Designing a minibinder against kynurenine formamidase

This site on Methanococcus kynurenine formamidase poses a mixed chemical problem. A strand offers backbone hydrogen bonds, aromatic and aliphatic side chains lie beside it, and charged groups are scattered around them. A binder must make up for the water it displaces from each.

Target sequence: MVEERIINLSHEIKNFVYPNDPEFIVKTKKNGKYSVSELNMGVHTGTHIDYPMHVGLTNEKFENVFGKGYCVSLENMNDFFKNAPKNLEILLIKTDFSKYWEDPEYFEKECDIENHVEKLISMNLKAVGIDCCSIGNFSVHEKLLSSKIKIIENMKNLEILENKTFKFFGFPLNIEKIDGSPINAVAFL

Starting binder, 65 residues: MRKLSEAVLAAAVLQALSNGSATIRFTSEDDGEEYEVTVVITPLPGSTNPDIRRARITLRRRPRR

Computed backbone of the complex, before any changes:
């Protein structure tokens, strides 16, 4: 019997919002026997994907994000570039800041991948993901997105995937003309 | 599982995430034969972490009728 594990990489979307981003609000009302809710939220709240529109560029055609994945810790990036798996499509960068999720301190935990951006671009990735609130400053976002590399932020459980190859499946919402989307992301180990 | 494309597997995974299991029938581009992929997602025995589940993937060739 061959057993695999499926790992959830997305946080539940709730009222935990980067400062000055749109509020998360659910308004529910009864319509006869049905409850009908209205959702207001920023598209970069919770585990989400960034599209080129986020930095003022034009989006590509919508598609789900899946492929060969690998997870590396941020502090081991230079060693990773020396021995990267062949045909890698999705790279997940582990910072361990997801342990601060729902603590206001979480939004103060910055990471810095600026020194790695050019090497990441050379790898021809579909996406780069990270378990903190931001992969970097505007320049980092612009360079990745202009190179057609999608960005996934606020991930969790990356410690389970560290130094392993896996199958990645990311399912954003199909929303017309949008700068980002919540994403339901999983890994098969 | 050379016969199973990533797209077919992704569709099965998406449905199984919602329903606990999914079976998708497809024709393989490699050999033109009909196959059936089943994905079953269940709790991991002995674990309280709902984010880590057991996934079983079965690929079977469908007999011709």
């Amino acid at each position: 019997m061959v057993e695999e594990r499926i790992i959830n990489l997305s946080h539940e979307i709730k009222n935990f919002v980067y400062p000055n981003d749109p509020e998360f609000i659910v308004k529910t009302k009864k319509n006869g026997k049905y409850s009908v809710s209205e959702l207001n939220m920023g598209v970069h709240t919770g585990t989400h994907i960034d599209y080129p529109m986020h930095v003022g560029l034009t989006n590509e055609k919508f598609e789900n994000v899946f492929g060969k994945g690998y997870c590396v810790s941020l502090e081991n990036m230079n060693d990773f570039f020396k021995n990267a798996p062949k045909n890698l499509e999705i790279l997940l960068i582990k910072t361990d800041f997801s342990k601060y999720w729902e603590d206001p301190e979480y939004f103060e935990k910055e990471c810095d991948i600026e020194n790695h951006v050019e090497k990441l671009i050379s790898m021809n990735l579909k996406a780069v993901g990270i378990d903190c609130c931001s992969i970097g400053n505007f320049s980092v976002h612009e360079k990745l997105l202009s190179s057609k590399i999608k960005i996934i932020e606020n991930m969790k459980n990356l410690e389970i995937l560290e130094n392993k190859t896996f199958k990645f499946f990311g399912f954003p919402l199909n929303i017309e003309k949008i700068d980002g989307s919540p994403i339901n992301a999983v890994a098969f180990l | 599982m050379r016969k199973l494309s990533e797209a077919v597997l992704a569709a099965a995974v998406l449905q199984a995430l919602s329903n606990g299991s999914a079976t998708i029938r497809f024709t393989s581009e490699d050999d033109g034969e009909e196959y059936e992929v089943t994905v079953v997602i269940t709790p991991l025995p002995g674990s309280t972490n709902p984010d880590i589940r057991r996934a079983r993937i079965t690929l079977r060739r469908r007999p011709r009728r």

In the starting model, the binder's third strand pairs with the target's strand around E4 and I6, while its first helix lies across target F66, F169, F171 and F188. All structures and effects of sequence changes here are computed predictions, not measurements. Each round makes replacements in the template, the best binder so far, and is judged against it.

Round 1. Does E6R together with I52M weaken binding?

Prediction: No, binding looks unaffected. In the binder's helix, E6 touches target F66 and sits near the like charge of target E89. Arginine keeps the first contact and forms a salt bridge with E89, but approaches another like charge, target K126. On the third strand, M52 meets target R5, I7 and I160 just as isoleucine does. A few new contacts elsewhere bring no net advantage, and the template stays.

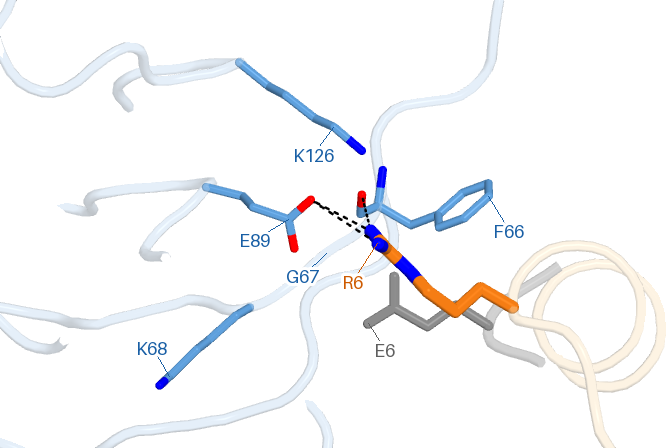
E6R near target F66, E89 and K126, with the old side chain gray, the new one orange and target residues blue. Here and below, any dashes link polar atoms that lie close in one sampled model; the text follows the consensus of the predictions, so the two can differ.

Round 2. Is A55N affinity-enhancing, affinity-reducing or affinity-neutral?

Prediction: Strongly affinity-reducing. Binder A55 makes a backbone hydrogen bond with target E4 and rests against target I6 and F188. With asparagine, the binder has no reliable placement. A polar amide is probably costly to bury among these nonpolar neighbours, and the replacement is dropped.

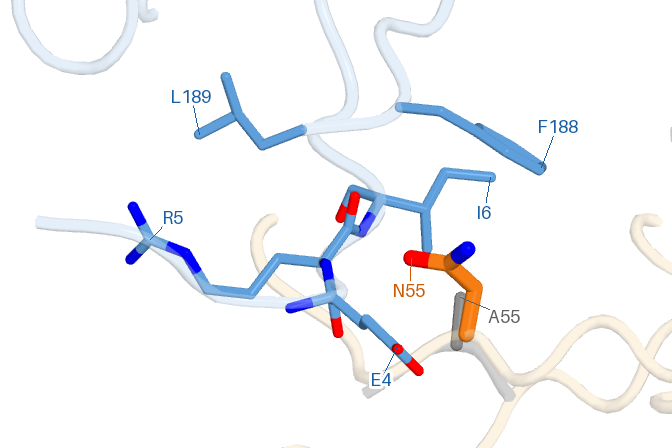
A55N with target E4, I6 and F188.

Round 3. Would I41V hurt the binder's grip on the target?

Prediction: Yes, it would weaken binding. On the binder's second strand, both isoleucine and valine touch target I6, so the contacts alone do not explain the loss. Having one less carbon may loosen the fit. I41 stays.

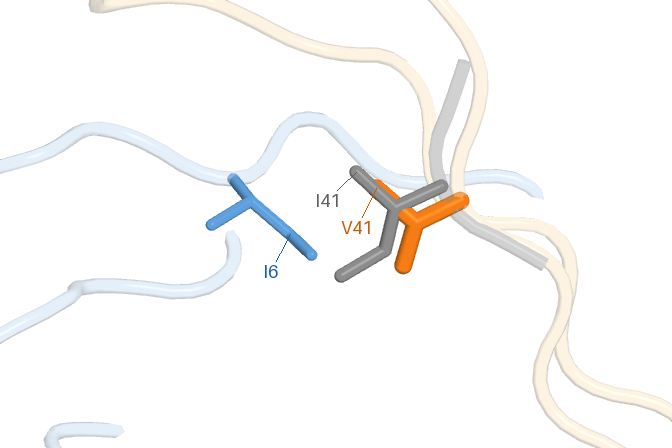
I41V beside target I6.

Round 4. Might L9K with I52T make this a weaker binder?

Prediction: Yes, a much weaker one. Binder L9 lies against target K167 and F169, and binder I52 against target R5, I7 and I160. The variant cannot be positioned with confidence. Both replacements bring polar groups into largely nonpolar contacts, so either or both could be responsible. Neither is kept.

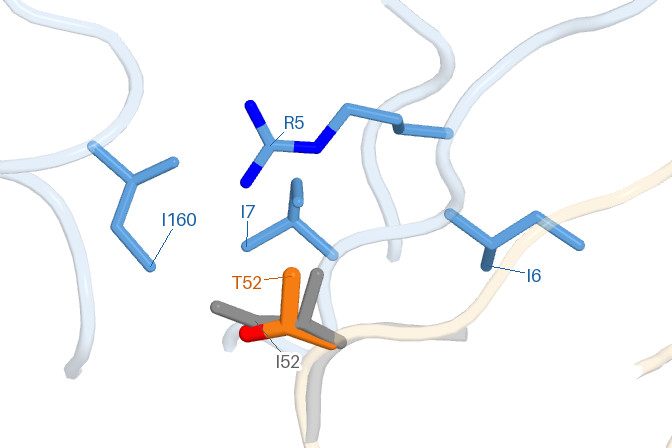
I52T among target R5, I7 and I160.

Round 5. How does L17F compare with the template?

Prediction: It probably underperforms. At this helix position, phenylalanine reaches target I6 and V186 as leucine does. Elsewhere, however, binder E6 loses target F66 and binder A55 loses target F188, while the end of the third strand gains contacts. The bulkier ring may shift how the binder sits. L17 is retained.

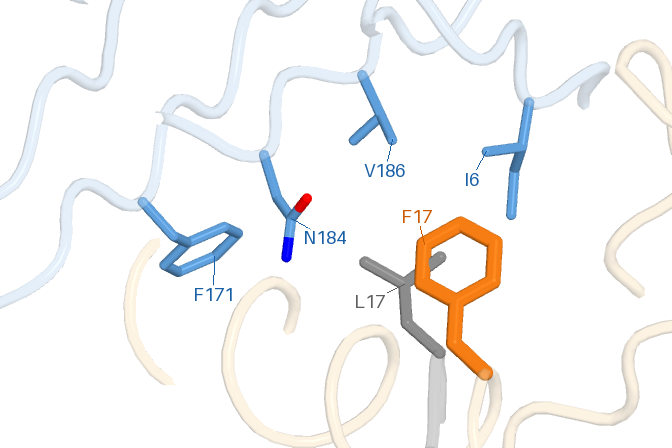
L17F with target I6, F171 and V186.

Round 6. Does binding get worse or better with I41M and R54K?

Prediction: Worse, most likely. In the template, I41 touches target I6, while R54 on the third strand only grazes target E4. The variant's placement is too uncertain to read new contacts from. Flexible methionine may fit less snugly than isoleucine, but its effect cannot be separated from the lysine's. The template is unchanged.

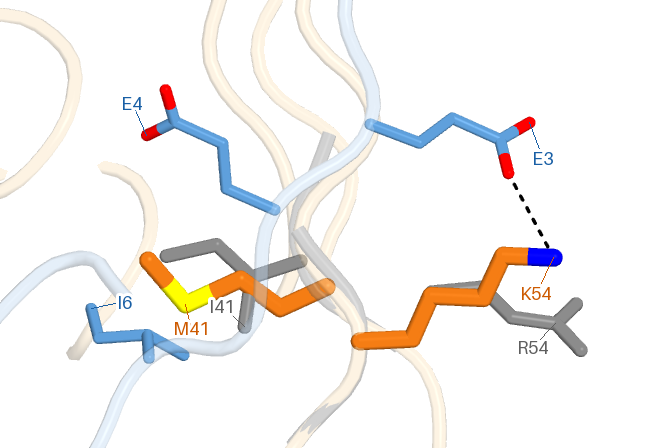
R54K and I41M with target E3, E4 and I6.

Round 7. Does A55V together with I57T weaken binding?

Prediction: No, it strengthens it greatly. Binder V55 keeps alanine's backbone hydrogen bond to target E4 and its contacts with target I6 and F188, and adds packing against target E4 and R5. Binder position 57 gives up target F188 but gains a backbone hydrogen bond with target V2, and binder R56 now touches target E3.

Valine and threonine both favor strand conformations, and valine adds nonpolar bulk where asparagine fared badly. The pair plausibly tightens and extends the strand pairing, though neither earns the credit alone. Both enter the template.

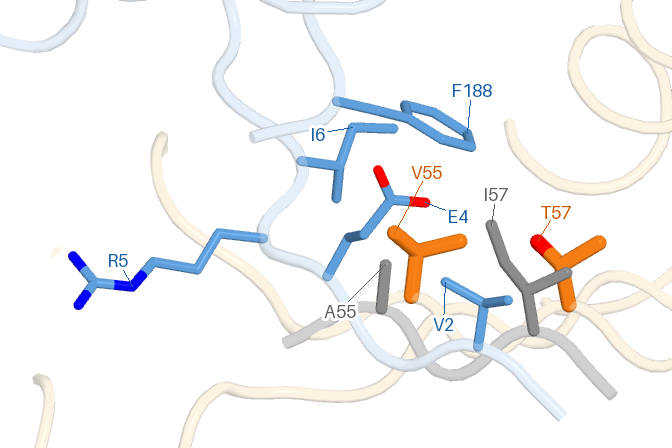
A55V and I57T with target V2, E4, R5, I6 and F188.

Round 8. How should D51T be categorised: affinity-enhancing, affinity-reducing or affinity-neutral?

Prediction: Affinity-reducing, by a large margin. In the binder loop before the third strand, D51 hydrogen bonds to target N8 and N157 and forms a salt bridge with target K156. Threonine keeps the backbone bond to N8 and touches N157, but loses the other polar links. The network appears to need the carboxylate, and D51 stays.

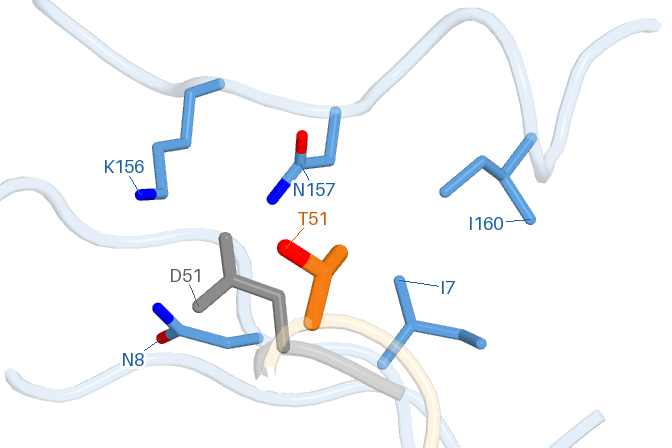
D51T with target N8, K156 and N157.

Round 9. Would D51T combined with T58E hurt the binder's grip?

Prediction: Yes, it would weaken binding. Binder T51 again lacks the salt bridge to target K156 and the side-chain hydrogen bonds. On the third strand, E58 settles against target M1, which threonine hardly reaches. The loss is smaller than with D51T alone, so T58E may compensate in part, but the pair is dropped.

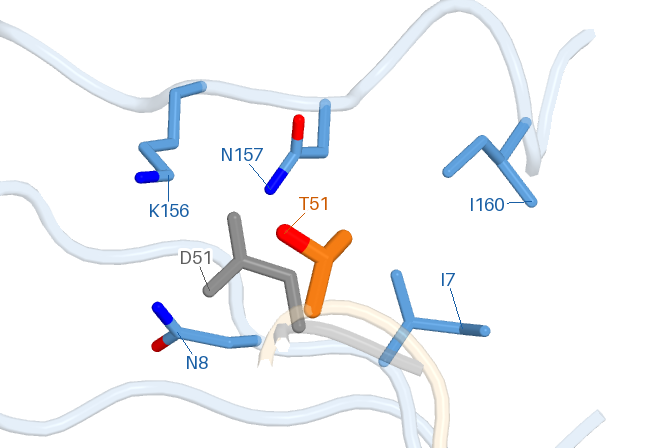
D51T near target I7, N8, K156 and N157.

Round 10. Might E6M make this a weaker binder?

Prediction: Not weaker; stronger, in fact. Methionine keeps the contact with target F66, adds target G67, K167 and F169, and removes the negative charge near target E89. Since arginine brought no gain when paired with I52M, the likely lesson is that this partly aromatic patch prefers a nonpolar side chain. E6M joins A55V and I57T in the template.

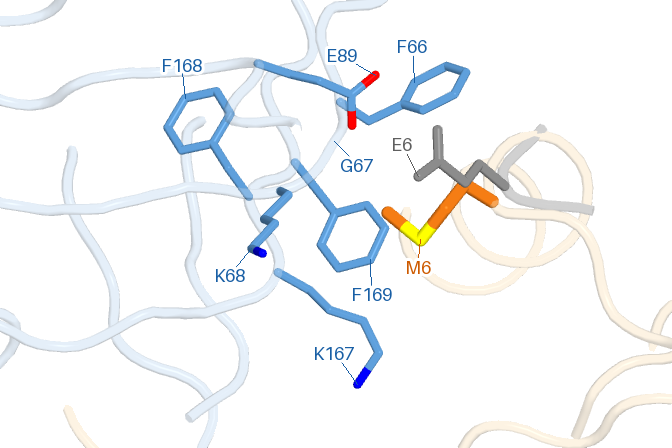
E6M among target F66, G67, E89, K167 and F169.

Round 11. How does M6V with L14K compare with the template?

Prediction: It probably matches it. Binder V6 retains only target F66 from methionine's contacts. Further along the helix, K14 touches target F171 as leucine does, perhaps through its hydrocarbon stem. Being nonpolar may therefore matter more than reach at position 6, unless the two replacements offset each other. Neither is carried forward.

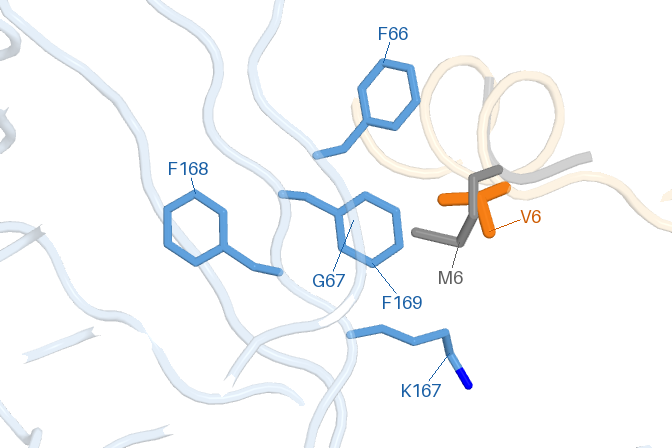
M6V with target F66, G67, K167 and F169.

Round 12. Does binding get worse or better with D51T, now that the template carries M6?

Prediction: Worse, most likely. Threonine holds the backbone bond to target N8, but forfeits aspartate's side-chain bonds to target N8 and N157 and its charge pairing with target K156. The altered helix does not seem to make this network dispensable. D51 remains.

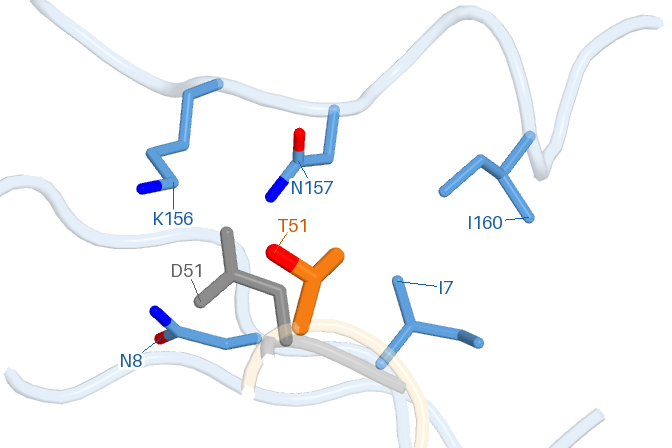
D51T beside target N8, K156, N157 and I160.

Round 13. Does P50E weaken binding?

Prediction: No, binding looks unaffected. Neither proline nor glutamate makes a lasting contact with the target from this binder loop position, which probably explains why the new charge matters little. The template keeps P50.

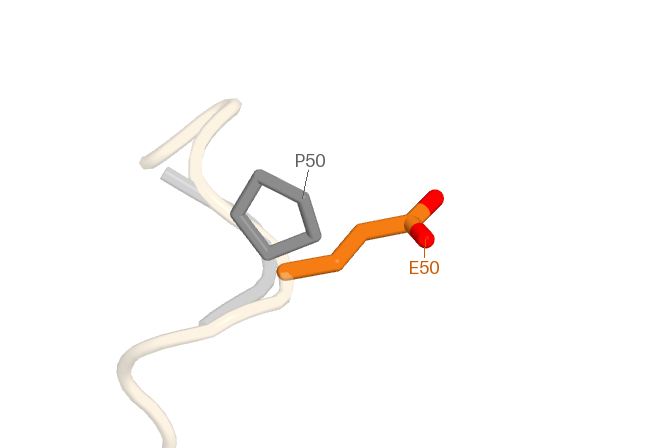
P50E, with no target residue near enough to be drawn.

Round 14. Is V13E affinity-enhancing, affinity-reducing or affinity-neutral?

Prediction: Severely affinity-reducing. From the binder's helix, V13 nestles among target F169, F171 and F188. With glutamate, no dependable bound arrangement emerges. A carboxylate here would presumably shed its water without finding a charged partner among the rings. V13 is kept.

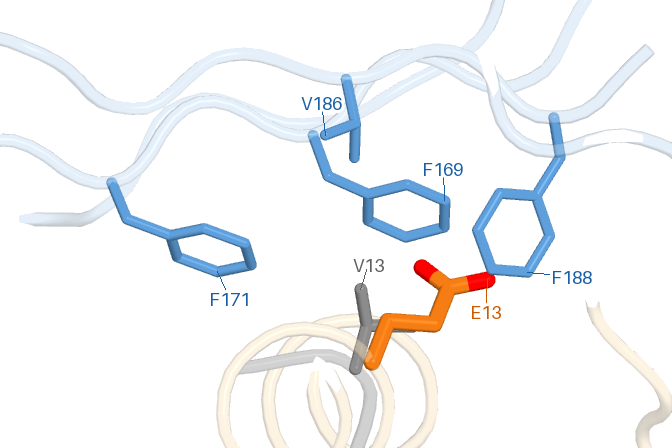
V13E laid onto the earlier design's pose, with target F169, F171, V186 and F188.

Round 15. Would L17Y with R53Q hurt the binder's grip?

Prediction: Yes, it would weaken binding. In this template, L17 touches target F171 and V186, and tyrosine trades F171 for target I6. Binder Q53 preserves arginine's backbone hydrogen bond to target I6. The result echoes L17F and suggests that a ring fits poorly here, though R53Q may contribute. Both are dropped.

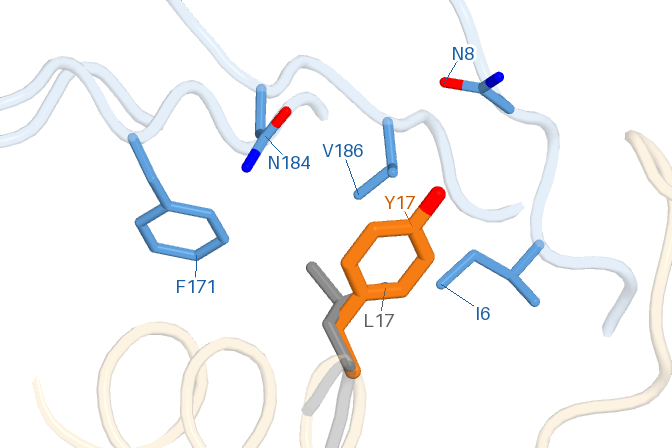
L17Y with target I6, F171 and V186.

The best design overall carries E6M, A55V and I57T. It is predicted to bind far better than the starting binder, with a confidently modelled interface.

Final sequence: MRKLSMAVLAAAVLQALSNGSATIRFTSEDDGEEYEVTVVITPLPGSTNPDIRRVRTTLRRRPRR

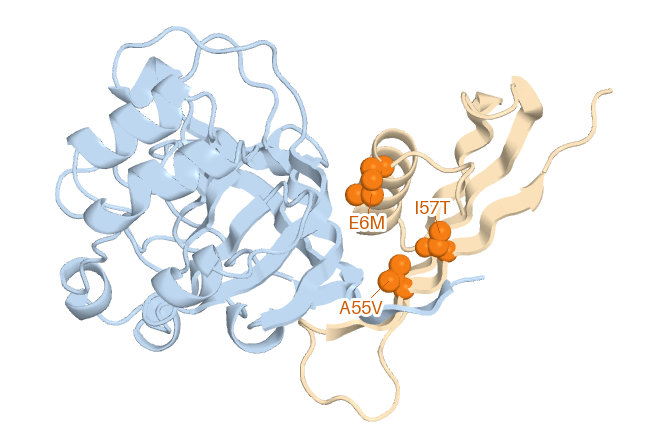
The whole final complex, with the target pale blue, the binder pale orange and side chains that differ from the start as orange spheres.

The predictions favor a binder that pairs its backbone with target N8, I6, E4 and V2 through positions 51, 53, 55 and 57. They favor aspartate at binder position 51, linking target N8, K156 and N157, and valine at 55 together with threonine at 57. Isoleucine at 41 covers target I6, and a nonpolar residue at 52 meets target I7 and I160.

On the binder's helix, they favor nonpolar side chains facing the target's phenylalanines: methionine or perhaps valine at 6, leucine at 9 and 17, and valine at 13. Binder positions 14 and 50 appear to tolerate a charge. The replacements to avoid are glutamate at 13, asparagine at 55, threonine at 51, lysine at 9 combined with threonine at 52, a shorter side chain at 41 and, probably, aromatic rings at 17.